# Minibinder design against prefoldin subunit beta

The target is prefoldin subunit beta from the DPANN group.

Target sequence: MADQKKIQELQILEQNLQGILMQRQAFELEINETENALKEIDKSNEDVYKIVGQIMLKTGKETVTKELEEKNKVFLLRVKSIEKQENTIKDQIEKLRSELQKK

Starting binder: SKKDKETSIKLNEKSLTVYLRLTREGDNIRIDIVSTDSDGKTSSETRVIPANDEGLVDFEDEIENFVLKYVPISTAFEFATELLAALLQLL

The predicted pose of the binder on its target:
């Protein structure tokens, strides 16, 4: 009875860990895309275009650079917080596995 | 910028409503929190965090863990990202 509840808790924690790892991968992809865009902007002497909905707008290089740098800081800090969540869930999984093995 | 002294953010889901008012106060950010669960149970809290990257990350992580008890992980992640972005506007 108690072992069945712990096994269910373990399964939920493992599913949550998988979801967190997928979200980390998504943010790491966003960071890579943003950094690549910043590199391409830095190579160009021309104004750039950004897509807003279905519309492509000409915009200043400095404005887009600032926007991308701000987004990238959000993504980098989110990865730090996801790493903390990842470690917390891994510790909970290890504890629960240890409790099941003692029996 | 003077516009970065106060902002607010909310989560509006069937299972949980959370409203946060974020105010820059010197080297700190004051955070007024009101939450309501699906039973209509309301709680409120005021927090003060350091206005720096570590303070923001620690607070966002705490709120995300709280919200995860009530909403799907994708909703919690989206809200956490919006919260962190809002907090960064105050730095």
């Amino acid at each position: 009875m108690a072992d069945q509840k712990k096994i269910q808790e373990l399964q939920i924690l493992e599913q949550n860990l998988q979801g967190i790892l997928m979200q980390r991968q998504a943010f790491e992809l966003e960071i890579n895309e943003t950094e690549n865009a910043l590199k391409e902007i830095d190579k160009s002497n021309e104004d750039v275009y950004k897509i807003v909905g279905q519309i492509m707008l000409k915009t200043g290089k400095e404005t887009v650079t600032k926007e991308l740098e701000e987004k990238n800081k959000v993504f980098l800090l989110r990865v730090k917080s996801i790493e903390k969540q990842e470690n917390t869930i891994k510790d909970q999984i290890e504890k629960l596995r240890s409790e099941l093995q003692k029996k | 910028s003077k516009k970065d002294k106060e902002t607010s953010i909310k989560l509006n889901e069937k299972s949980l409503t959370v409203y946060l008012r974020l105010t820059r106060e010197g080297d700190n950010i004051r955070i007024d929190i009101v939450s309501t669960d699906s039973d209509g149970k309301t709680s409120s809290e005021t927090r003060v965090i350091p206005a720096n990257d570590e303070g923001l990350v620690d607070f966002e992580d705490e709120i995300e863990n709280f919200v995860l008890k009530y909403v799907p992980i994708s909703t919690a992640f989206e809200f956490a990202t919006e919260l962190l972005a809002a907090l960064l506007q105050l730095l």

All structures are predicted, and every outcome is computed from their interfaces rather than measured.

## 1. D53→Q + E60→K

D53→Q + E60→K is predicted to be very damaging. In the baseline, the starting design, these helix 1 acids form salt bridges with target K73 and R78, respectively. The variant cannot be placed reliably. Losing those bridges and putting lysine near R78 is a plausible cause, though the mutations' effects are not separated.

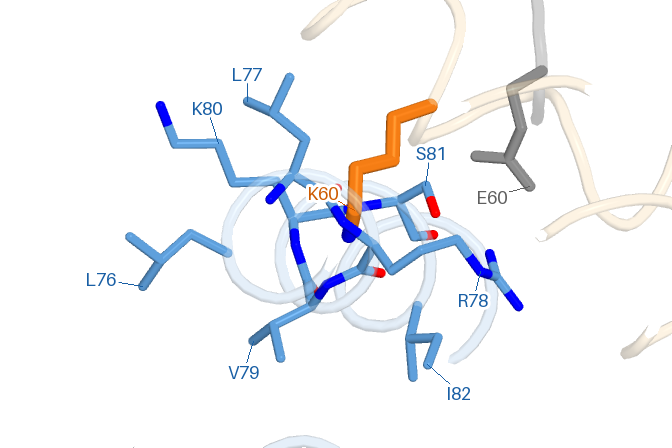
E60→K overlaid on the baseline pose near target L77, R78 and S81, with the old side chain gray, the new one orange and target residues blue. Dashes in these pictures mark polar contacts in a single prediction; some don't hold up in repeat predictions, and the text doesn't count them.

## 2. I73→N

I73→N, in binder helix 2, is predicted to be very harmful. The isoleucine rests against target G19 and I20, and with asparagine no dependable pose emerges. Nonpolar contact here probably helps anchor the baseline.

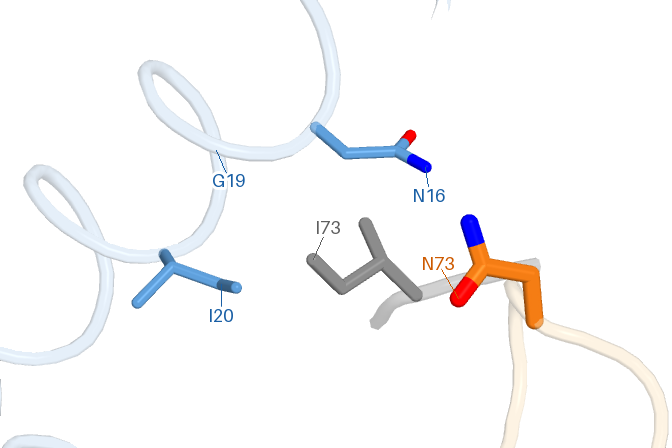
I73→N overlaid on the baseline pose beside target N16, G19 and I20.

## 3. L68→N

Severe damage is predicted for L68→N, which leaves the binding pose uncertain. This helix 1 leucine has no consistent contact with the target, so contacts do not explain the result. It may support the binder's own fold.

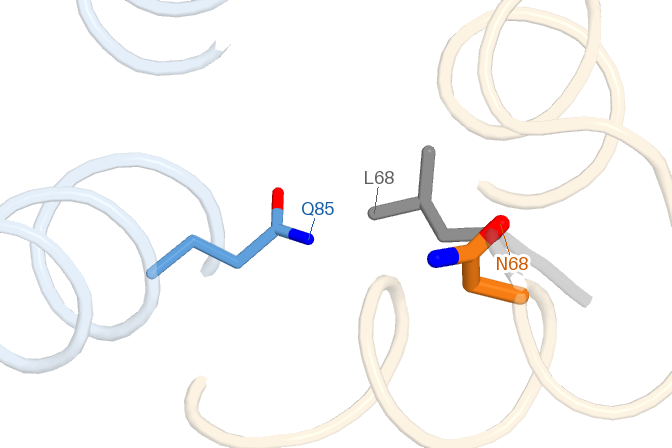
L68→N overlaid on the baseline pose, with target Q85.

## 4. E60→N + L88→D

E60→N + L88→D is predicted to be harmful. Binder N60 only grazes target R78, losing the salt bridge and a hydrogen bond to target S81. In helix 2, D88 gains a salt bridge to target K73 but gives up leucine's packing against target V74 and L77. Binder F77 also leaves target I20. The new bridge apparently cannot offset these losses.

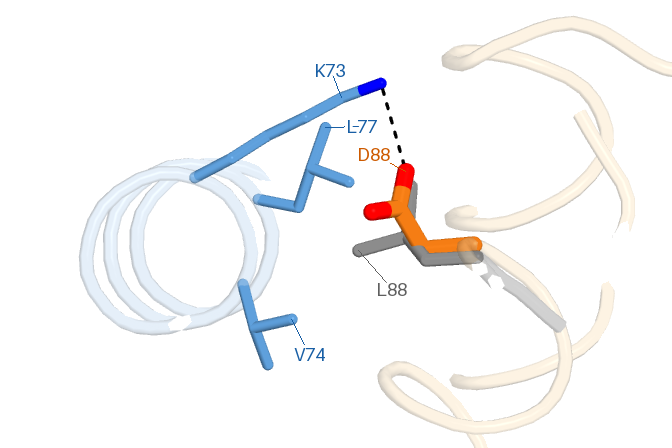
L88→D beside target K73, V74 and L77.

## 5. N65→L

N65→L is predicted to be highly damaging to this baseline. The helix 1 asparagine makes only glancing contact with target Q85, and the leucine variant has no trustworthy pose. So small a contact does not account for the drop.

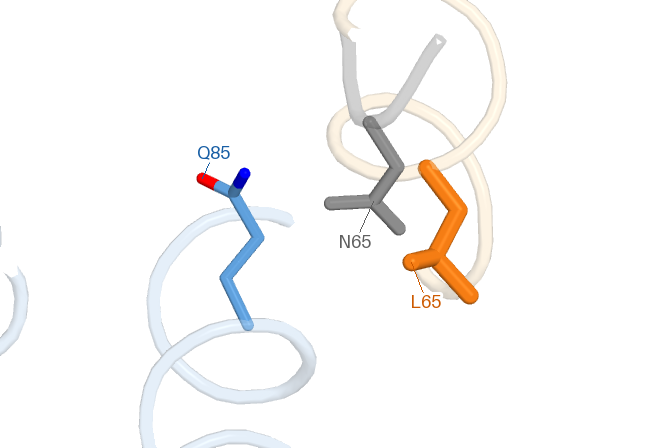
N65→L overlaid on the baseline pose beside target Q85.

## 6. D61→A + I73→N

Together, D61→A + I73→N are predicted to be tolerated, with little net change, and the baseline stays. Binder N73 only brushes target N16 and G19. In helix 1, A61 replaces a weakly engaged aspartate, packing against target S81 and forming a backbone hydrogen bond with target Q85. Binder E54 and V57 also gain contact with target K84. Since I73→N alone is very harmful, alanine appears to compensate.

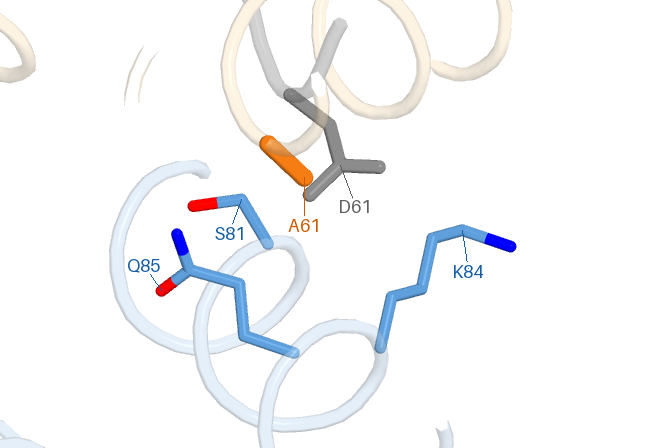
D61→A beside target S81, K84 and Q85.

## 7. Y19→V

Y19→V is predicted to be very harmful, yielding no reliable complex. This tyrosine in binder strand 2 has no lasting target contact, so the interface offers no explanation. The smaller valine may weaken packing within the binder.

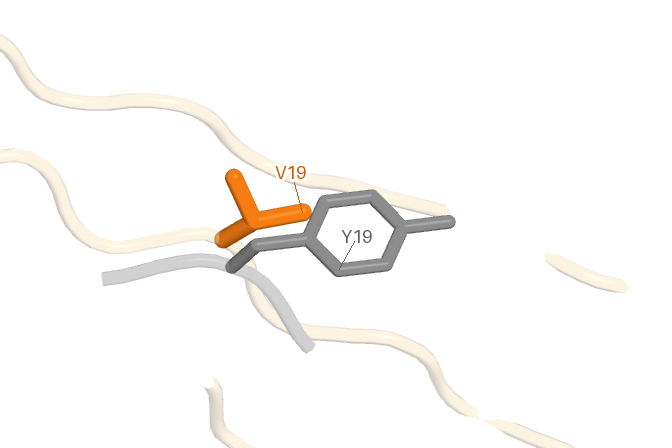
Y19→V overlaid on the baseline pose, with no target residue near enough to draw.

## 8. I73→S

Like asparagine alone at this position, I73→S is predicted to be very damaging and leaves the pose unresolved. A small polar side chain probably cannot replace isoleucine's packing against target G19 and I20.

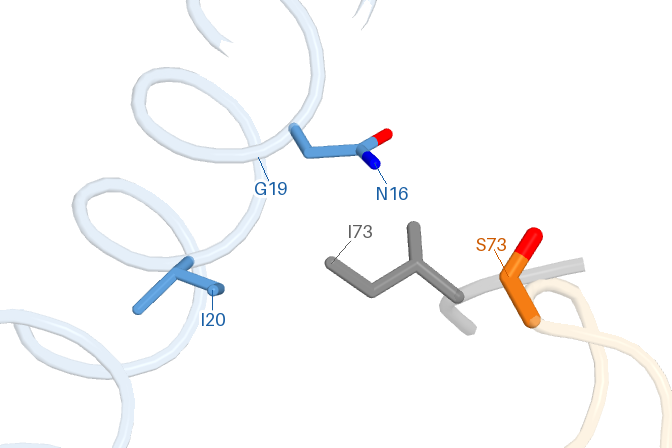
I73→S overlaid on the baseline pose beside target N16, G19 and I20.

## 9. E60→V + F77→S

E60→V + F77→S is predicted to be harmless but brings no clear gain, so neither is kept. Binder V60 loses glutamate's bonds to target R78 and S81. In helix 2, S77 trades phenylalanine's packing on target I20 and Q23 for hydrogen bonds to Q23 and R78, while binder D61 picks up a hydrogen bond to target S81. Gains and losses may cancel.

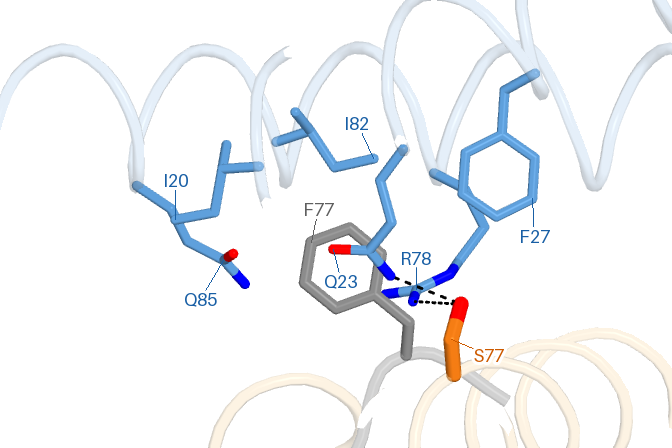
F77→S among target I20, Q23, F27 and R78.

## 10. N65→L + F77→S

N65→L + F77→S is predicted to be advantageous and becomes the baseline. Binder L65 packs against target Q85, which asparagine scarcely reached. Binder S77 again hydrogen-bonds to target Q23 and R78, and it retains packing on Q23, although binder A85 loses contact with target V74.

N65→L alone is very damaging, so its effect depends on context. Replacing the bulky phenylalanine may let the helices settle in a way that accommodates leucine. Serine is not tested alone, so the gain belongs to the pair.

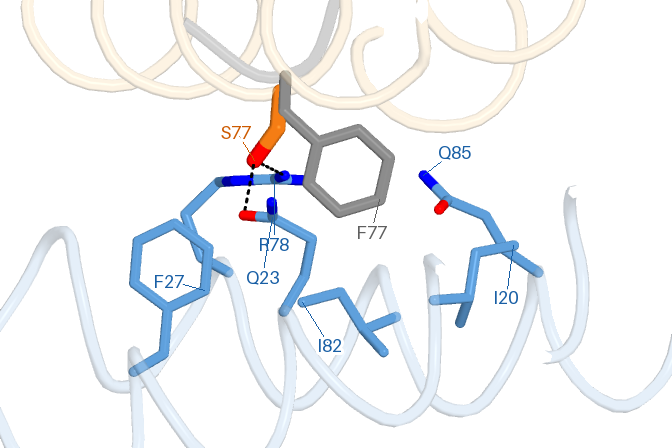
F77→S with target I20, Q23, R78 and Q85.

## 11. D53→A + D58→N

Against the new baseline, D53→A + D58→N is predicted to be harmful. Binder A53 loses the salt bridge to target K73 and most of the contact with target L77. Binder N58, also in helix 1, keeps a hydrogen bond to target K84 in place of a salt bridge. Charge pairing with one or both lysines seems to matter.

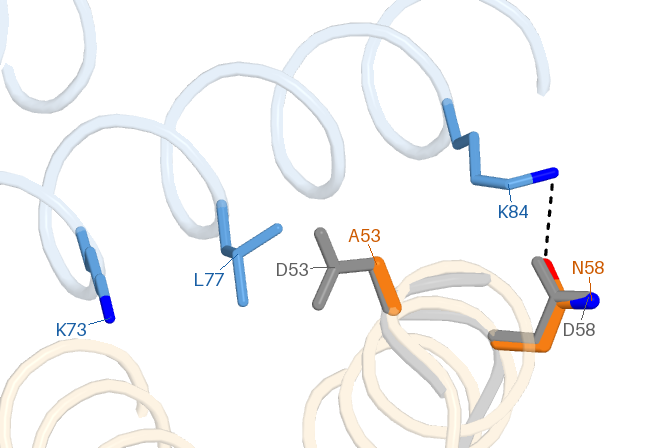
D53→A + D58→N beside target K73, L77 and K84.

## 12. E60→P

E60→P is predicted to be severely damaging, and no convincing pose remains. Proline cannot reproduce glutamate's bonds to target R78 and S81. Because valine is tolerated here alongside F77→S, proline's tendency to break helices probably adds to the harm.

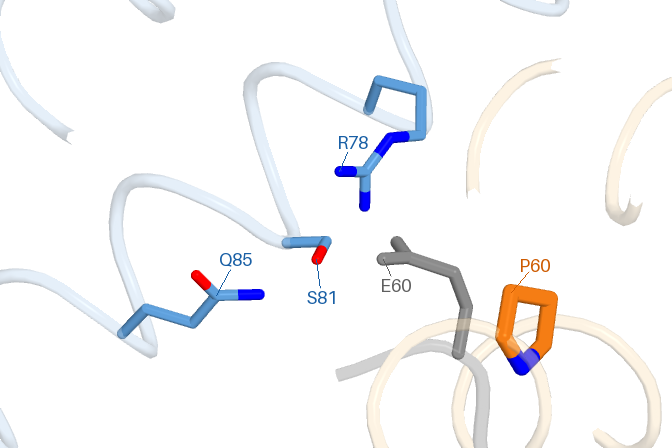
E60→P near target R78, S81 and Q85.

## 13. D61→A

On its own, D61→A is predicted to be helpful, and it joins the baseline. The aspartate lay against target K84 and hydrogen-bonded to target Q85. Alanine instead packs against target S81 and Q85, and binder V57 gains contact with K84. A small, helix-favoring residue probably allows a closer fit, consistent with its apparent rescue of I73→N.

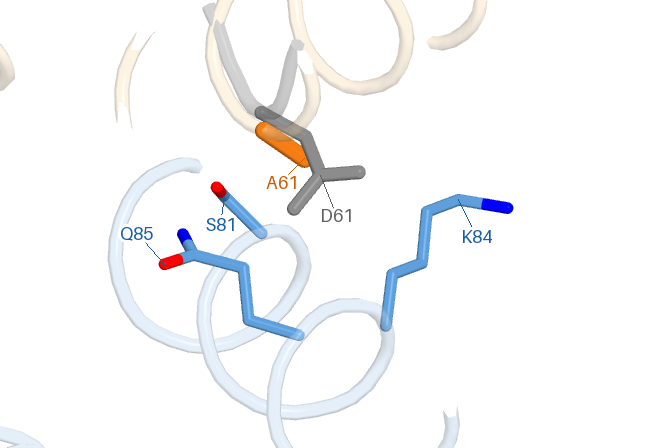
D61→A with target S81, K84 and Q85.

## 14. D58→Y + E60→Q

D58→Y + E60→Q is predicted to be damaging. Binder Y58 packs against target K84 and binder Q60 hydrogen-bonds to target R78 and S81, but neither can form its predecessor's salt bridge. Binder A80 also loses contact with R78. Despite small gains elsewhere, neutral contacts seem a poor substitute for these charges taken together.

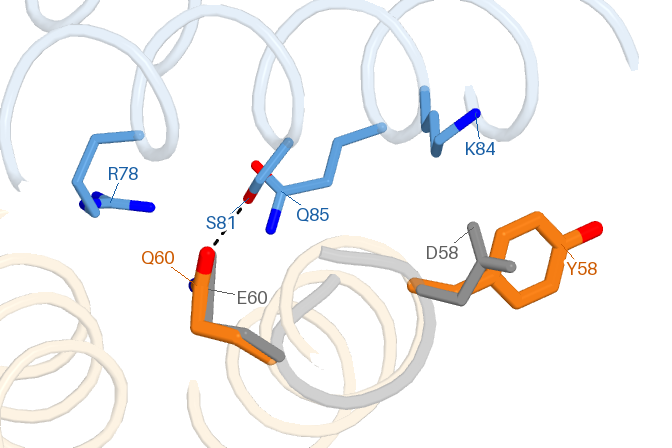
D58→Y + E60→Q beside target R78, S81, K84 and Q85.

## 15. L84→Y + L88→Q

Substantial harm is predicted for L84→Y + L88→Q. The two helix 2 leucines cover target K73, V74, L77 and R78. Binder Y84 packs against V74 and L77 but no longer R78, and binder Q88 only skims V74. Binder A80 and T81 also lose their contacts with R78. The larger ring and the polar amide probably disturb a close hydrophobic fit, in unknown proportions.

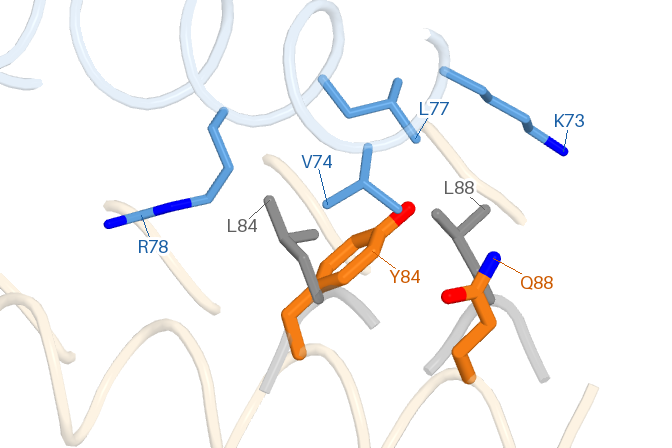
L84→Y + L88→Q beside target K73, V74, L77 and R78.

## 16. E64→Q

E64→Q, in helix 1, is predicted to be tolerated, with no clear improvement, and is not carried forward. Glutamine replaces the salt bridge to target R78 with a hydrogen bond and keeps the contacts with target Q85. This charge may be dispensable because binder E60 still pairs with R78.

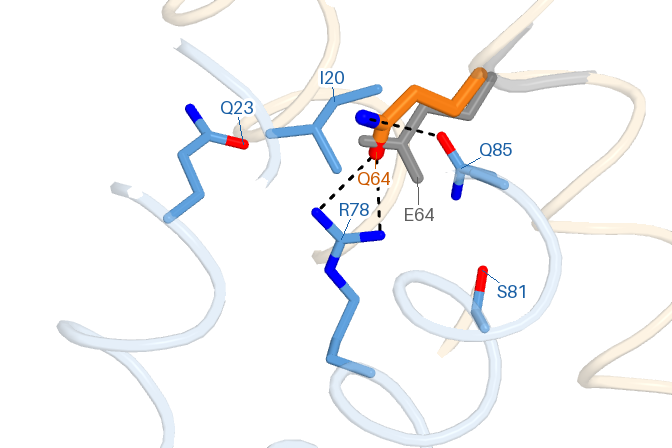
E64→Q near target R78, S81 and Q85.

## 17. A61→K + I73→D

A61→K + I73→D is predicted to be very harmful, with no credible pose. Lysine may crowd the site at target S81 and Q85 and repel target K84. Aspartate puts a charge where isoleucine packed against target G19, I20 and Q23. Either mutation could be responsible.

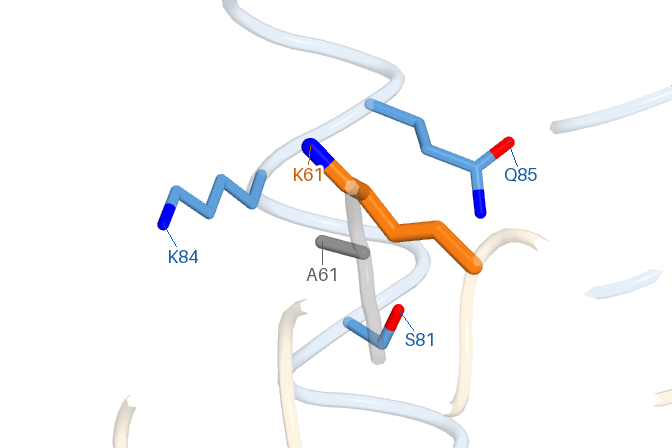
A61→K near target S81, K84 and Q85.

## What the predictions favor

The best design is variant 13, carrying D61→A + N65→L + F77→S. It is predicted to bind far better than the starting design, with a confidently modelled interface.

Final binder: SKKDKETSIKLNEKSLTVYLRLTREGDNIRIDIVSTDSDGKTSSETRVIPANDEGLVDFEAEIELFVLKYVPISTASEFATELLAALLQLL

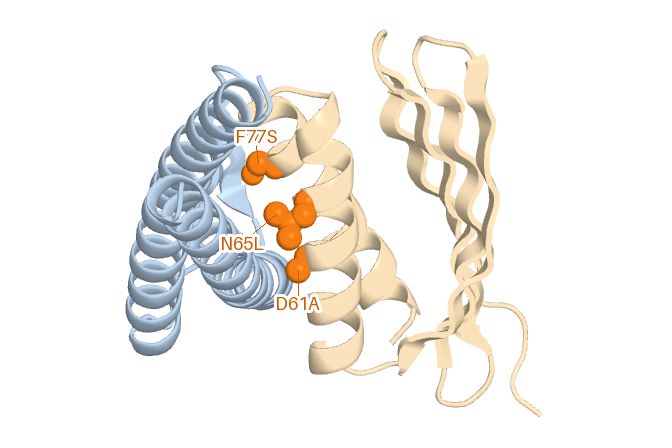
The final complex, with the target pale blue, the binder pale orange and the mutated side chains as orange spheres.

The predictions favor a helical face combining acids with close nonpolar packing. Binder D53, D58 and E60 pair with target K73, K84 and R78, respectively, while position 64 accepts glutamate or glutamine. Binder V57, L84 and L88 cover the region around target L77, and binder I73 supplies a hydrophobic contact at target G19 and I20.

Binder position 61 favors a small alanine against target S81 and Q85. Binder L65, which reaches target Q85, T88 and I89, is favored in combination with S77, whose hydroxyl suits target Q23 and R78. Binder T81 also hydrogen-bonds to R78.

The predictions argue against removing the acids at binder positions 53, 58 and 60 in pairs, putting proline at 60, or placing polar residues at 73 and 88. They also favor keeping binder Y19 and L68, whose replacement is costly even without steady target contact in the starting design.